A minibinder against a MaoC-like protein from Bhargavaea

The target was a MaoC-like domain-containing protein from Bhargavaea, possibly one domain of a longer chain. Its binding site combined helical surfaces, the edge of a strand and nearby loops. All structures and binding changes described here came from computation, not from experiment.

Target sequence: MTMQQLMIPVTVTSRQIEEYGHASGDLNPLHMDPEAAKKEGYRDQIVHGLLMMGICWSRITETLGQKPERLSAKFKDIVYPDEQLLLELEVSSDGEGTGSLTGPDGTVKVALEFGHKGGNP

Starting binder, 66 residues: MTEAQRVFKAQVEVYRQSLKDMKENGTPPESESDRKIVAFLKKIAQKYKDQGYTEEEVDEILDSMV

Predicted starting complex, target first:
């Protein structure tokens, strides 16, 4: 099995949080209002889990040249705006793979697994 | 269209395909990510249905969001 490794820088901005919130209608103050998030113990507003997953999916799609037919995402830690994240992908020649989105301190934010029907369902 | 909007558009398409697959084949979403997307979009769709919109009207509203 031949594995290819890629490292893709990712940053999510507060503008993207606003755009996703208004497009999706998920206007939960934890995402939309930094002061509300701070009241709940976070250091800043927090990125929507589905926005973070969607960005990872977009980068994986770009890497594979096509949308993966499966994607599993496990959220491990909170993502904040403007964090310098690193998406590390390992992709086999059959399009199966794993990914890890890590923060600047190496903390795993999202763990990912993906593939195609021609590979492994 | 911005990246955040493209992300949401792709999620609406997953939701629509999931509804089609269930209706035609009785097949639920297979992947964890698709299940999360479907659960989220069901909440949005139900909010409109609670306001009195028909299933077809909800489909049009979601389509207009993409």

The binder met the site with two helices. Helix 1 lay against the target's helical surface around Y20 and G54, while helix 2 reached from the strand at L71–F75 to the loop at D26. Every swap below was in the binder, and the starting design was the first running best.

1. In V14D+E32W, the helix 1 valine had rested against target W57, and the helix 2 glutamate had hydrogen-bonded to target S72. The complex was predicted to form less readily, and the variant was set aside. D14 still met W57, but W32 only grazed target S72 and A73. Either the lost hydrogen bond or a charge beside an aromatic ring could have been responsible.

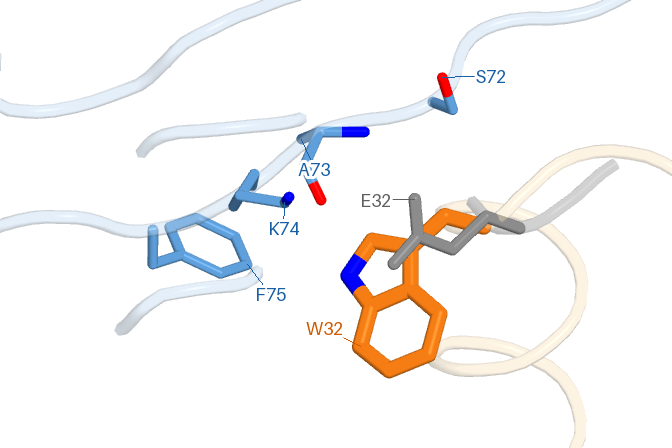
E32W near target S72, A73, K74 and F75, with the old side chain gray, the new one orange and target residues blue. Throughout, dashed lines are the polar contacts of just the one model drawn; only those that persist from model to model count as bonds in the text.

2. Q5R+F40P replaced a helix 1 glutamine that brushed target A23 and a helix 2 phenylalanine seated against target S24, D26 and L50. Predicted affinity was far lower than that of the running best, and no reliable bound arrangement emerged. Proline lacks the backbone NH that a helix needs, making it the likelier cause, although it was not tested alone.

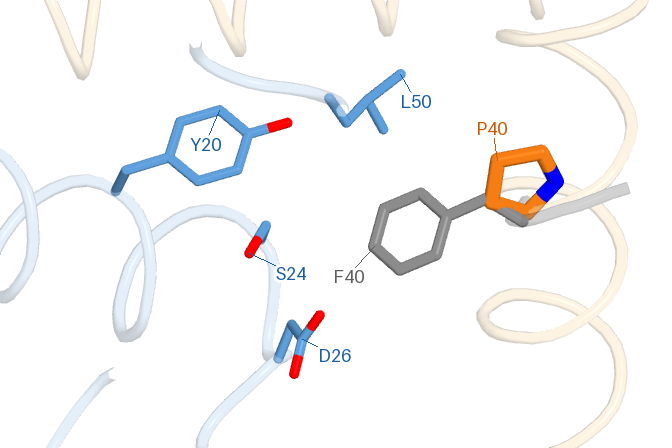
F40P near target Y20, S24, D26 and L50.

3. F8M+I44W exchanged a helix 1 ring lying against target Y20, A23 and S24, and a helix 2 isoleucine at the fringe of S24. The substitutions greatly reduced predicted affinity, leaving the binder's placement uncertain. Flexible methionine may have been a poor substitute for a flat ring, or tryptophan may have crowded the rim.

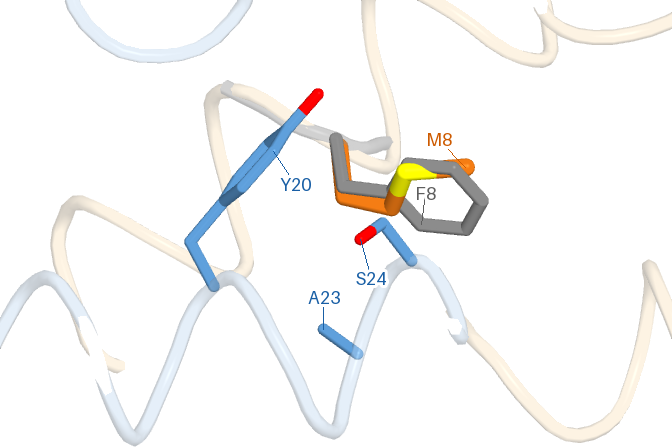
F8M near target Y20, A23 and S24.

4. L41Q altered a helix 2 leucine that had no lasting contact with the target. Compared with the running best, it was predicted to reduce affinity. Glutamine made no lasting contact either, so the interface offered no explanation. The leucine may have helped hold the binder's own fold together.

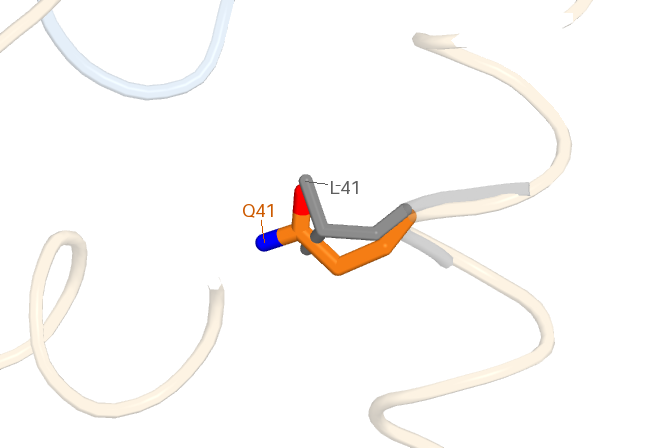
L41Q, with no target residue close enough to be drawn.

5. A10W placed a large ring on helix 1 where alanine had made no consistent contact with the target. Owing to this swap, the modelled complex strengthened, and the variant became the running best. W10 settled against target M53, G54, W57 and L71, probably burying a hydrophobic patch that alanine could not reach. Nearby, binder E3 gained a hydrogen bond to target S58, while binder T2 lost one to target E19.

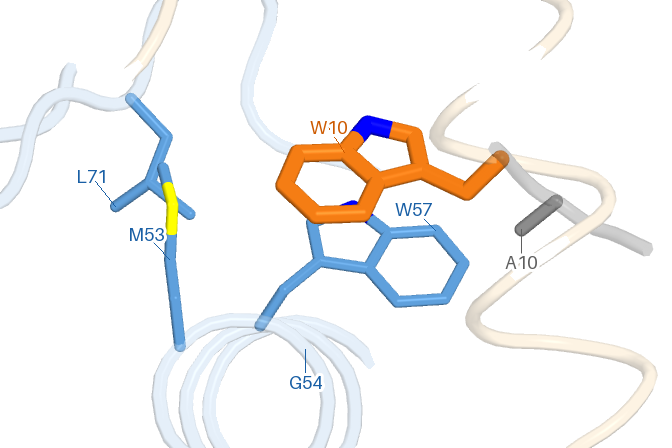
A10W near target M53, G54, W57 and L71.

6. Q5D+V7I changed the glutamine skimming target A23 and a helix 1 valine that lay against target Y20 and G54. The pair rendered the binder more potent at binding in the prediction, and both swaps were carried forward. D5 remained peripheral, whereas I7 kept the valine's partners and added target I55 and W57. Fuller hydrophobic packing by the extra carbon was a plausible reason, though a contribution from D5 could not be excluded.

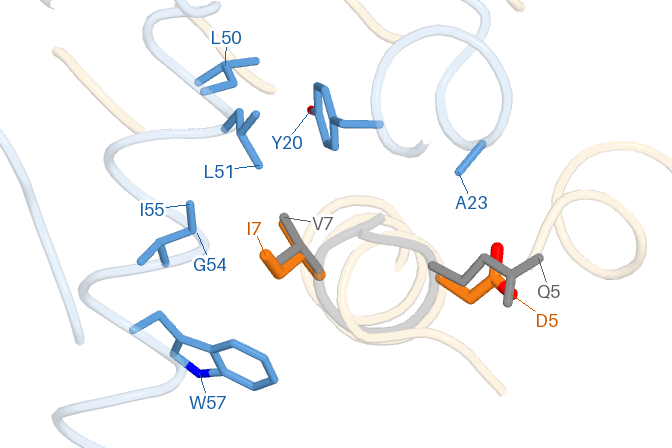
V7I and Q5D near target Y20, A23, L50, L51, G54, I55 and W57.

7. R6E reversed the charge of a helix 1 residue in only glancing contact with target W57. The complex was expected to form about as readily, and the running best kept its arginine. E6 was equally marginal to the interface, which suggested that charge mattered little here.

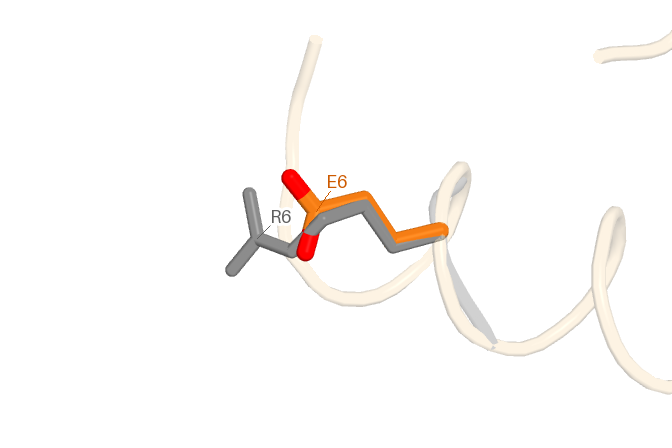
R6E, with no target residue close enough to be drawn.

8. E13W+S33I replaced a helix 1 glutamate just within reach of target K67, and a serine in helix 2. That serine, initially hydrogen-bonded to target L71, now bonded to the backbone of target A73 and nestled against M53 and F75. Predicted affinity was far lower than for the running best. W13 found no stable partner, and I33 retained only M53, losing even the backbone-to-backbone bond. A branched side chain with no hydroxyl probably disturbed the close approach to the strand, although E13W may have shared the cost.

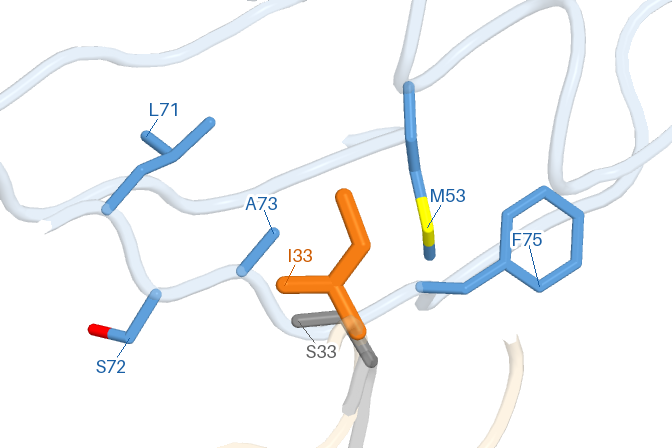
S33I near target M53, L71, S72, A73 and F75.

9. E3R+A4Y acted at the start of helix 1, where glutamate had hydrogen-bonded to target S58 and formed a salt bridge with R59, and alanine had sat against target E19 and Y20. The substitutions sharply reduced computed affinity, and no dependable complex was obtained. Arginine would have faced a like charge in R59, while tyrosine may have been too large for the alanine's space.

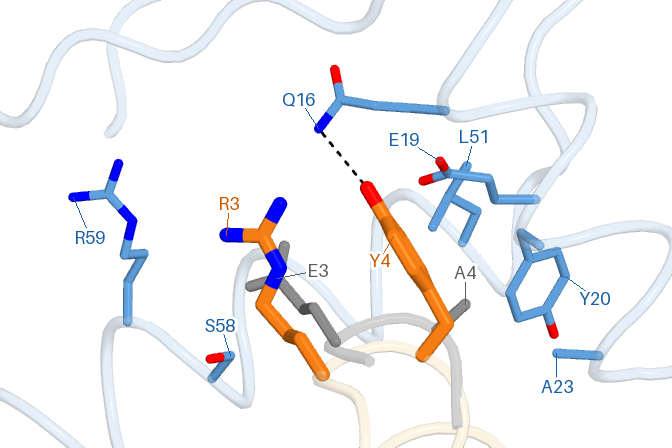
A4Y and E3R near target Q16, E19, Y20, A23, L51, S58 and R59.

10. A4V+W10M enlarged the same alanine, beside target E19 and Y20, and replaced the tryptophan covering target M53, W57 and L71. The variant was predicted to bind far more weakly than the running best. V4 additionally reached target Q16, but M10 held only W57, and binder I7 lost touch with target Y20 and W57. Losing the broad ring probably mattered, given the gain from A10W, though valine may also have displaced the helix.

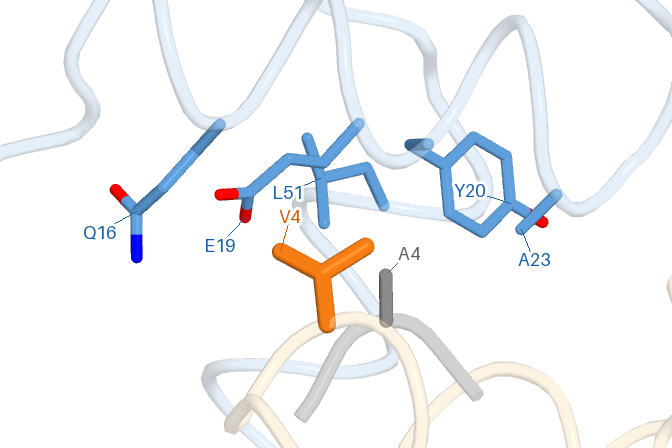
A4V near target Q16, E19, Y20, A23 and L51.

11. F8H+F40L replaced two phenylalanines, the first against target A23 and S24, the second against target S24, D26 and L50. With these swaps the modelled complex strengthened, and the variant became the running best. H8 kept its neighbors and added a hydrogen bond to the A23 backbone, while L40 retained only D26. Along helix 2, E32 gained a hydrogen bond to the backbone of target F75, K36 met target L50, and I44 met target G25. A polar ring may have suited this rim, and the smaller leucine may have let helix 2 settle closer, but neither effect was isolated.

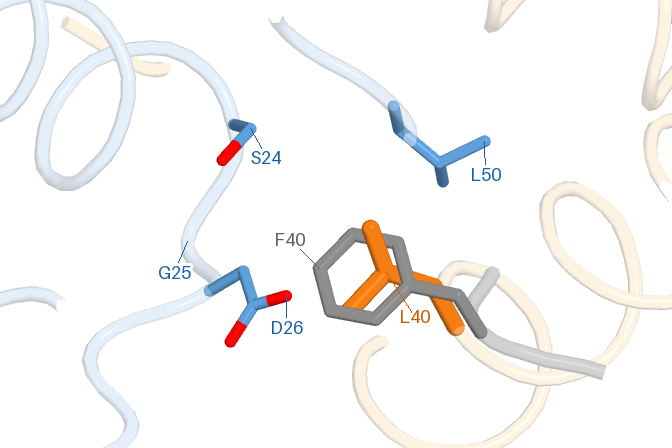
F40L near target S24, G25, D26 and L50.

12. S33W enlarged the serine that lay against target M53, A73 and F75 and hydrogen-bonded to the A73 backbone. It rendered the binder far less potent in predicted binding. W33 added contacts with target G49 and L50 and kept a hydrogen bond to A73, but the backbone-to-backbone bond disappeared, as did binder E32's hold on target F75. As with isoleucine, bulk apparently pushed helix 2 out of its fit with the strand.

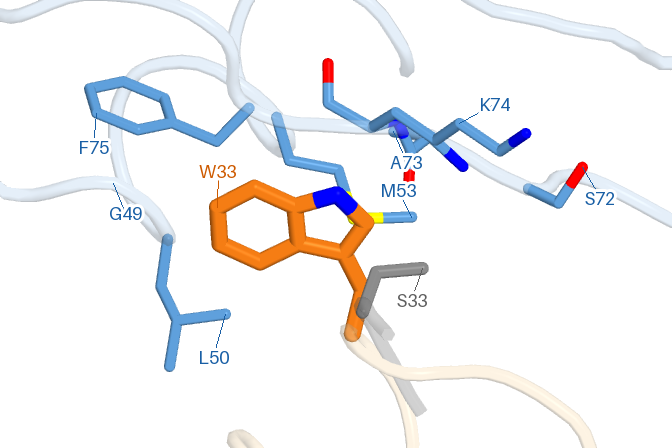
S33W near target G49, L50, M53, S72, A73, K74 and F75.

13. A4E+E32K changed the alanine against target E19 and Y20, and the glutamate that bonded to the backbone of target F75. The complex was predicted to form far less readily, and its geometry was unresolved. E4 would have brought both bulk and a like charge beside E19. K32 could not accept a hydrogen bond as glutamate did, and may have been repelled by target K74.

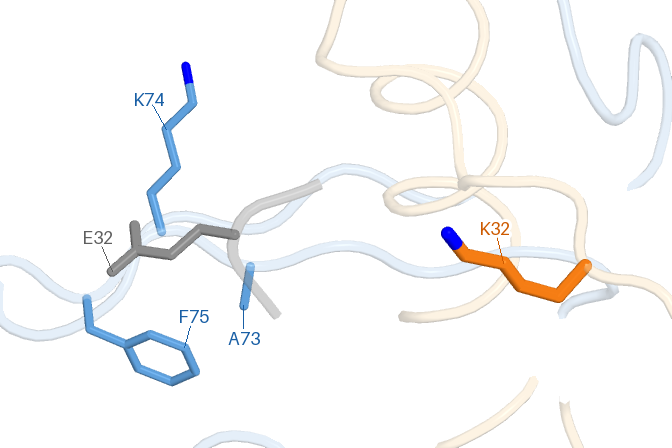
E32K, laid onto the earlier design's pose, near target A73, K74 and F75.

14. D5V+D21Y replaced two helix 1 aspartates, one just brushing target A23 and the other without a regular partner on the target. Computed affinity was far lower than that of the running best, and the binder could not be placed reliably. The earlier contacts did not account for so large an effect.

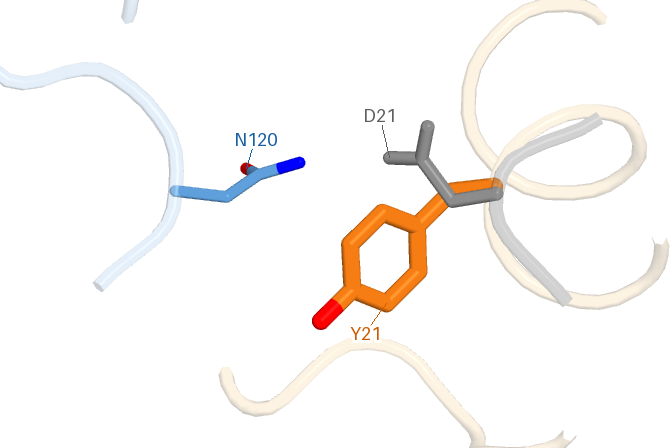
D21Y, laid onto the earlier design's pose, near target N120.

15. I37K put a charge in place of the helix 2 isoleucine that lay against target L50 and M53. The substitution greatly reduced predicted affinity, and no convincing bound structure remained. Burying lysine against these nonpolar side chains would probably have stripped away its water with nothing to compensate.

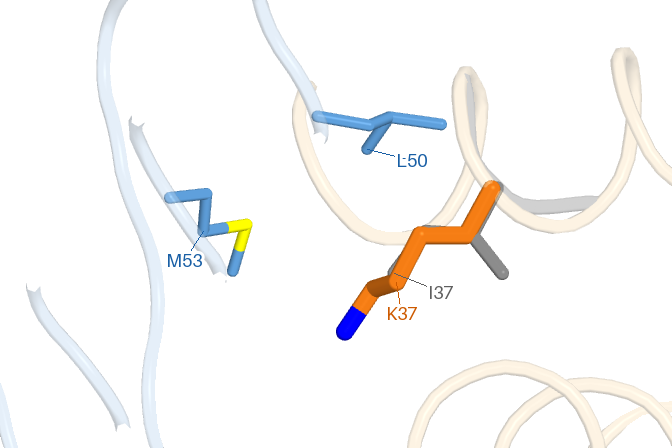
I37K near target L50 and M53.

16. E3D+I37F shortened the glutamate linked to target S58 and R59, and enlarged the isoleucine against target L50 and M53. Compared with the running best, the pair was predicted to reduce affinity severely, with no trustworthy binding geometry. Both swaps preserved chemical class, so shape was the likely problem: aspartate may have fallen short of its partners, or phenylalanine may have overfilled its space.

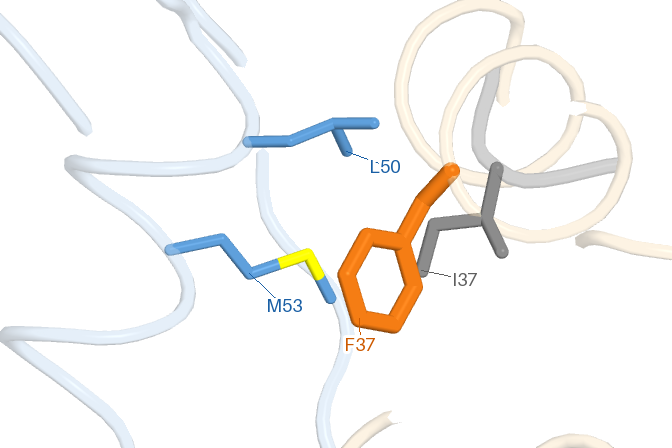
I37F near target L50 and M53.

The best design overall was variant 11, which differed from the start by Q5D+V7I+F8H+A10W+F40L. It was predicted to bind far better than the starting binder, with a confidently modelled interface.

Final sequence: MTEADRIHKWQVEVYRQSLKDMKENGTPPESESDRKIVALLKKIAQKYKDQGYTEEEVDEILDSMV

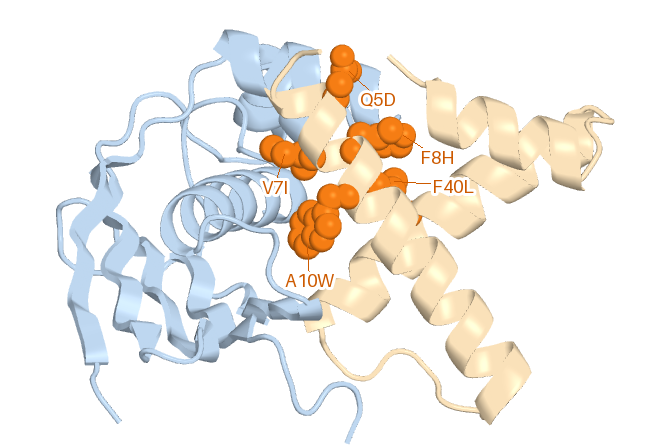
The whole final complex, with the target pale blue, the binder pale orange and side chains that differ from the start as orange spheres.

The predictions favored a hydrophobic center of well-fitted side chains: binder W10 over target M53, W57 and L71, binder I7 against target Y20, G54, I55 and W57, and binder I37 against target L50 and M53. They also favored a small serine at binder position 33, bonded to the target strand at A73. Around this center, the best model held polar links from binder E3 to target S58 and R59, H8 to the target A23 backbone, Q11 to target Y20 and the L50 backbone, E13 to target K67, and E32 to the target F75 backbone.

Single swaps argued against bulk at binder position 33, lysine at 37 and a polar replacement for L41, while charge reversal at 6 was tolerated. Paired swaps, less conclusively, favored alanine at 4, glutamate at 3 and 32, histidine at 8 together with leucine at 40, and keeping proline out of helix 2.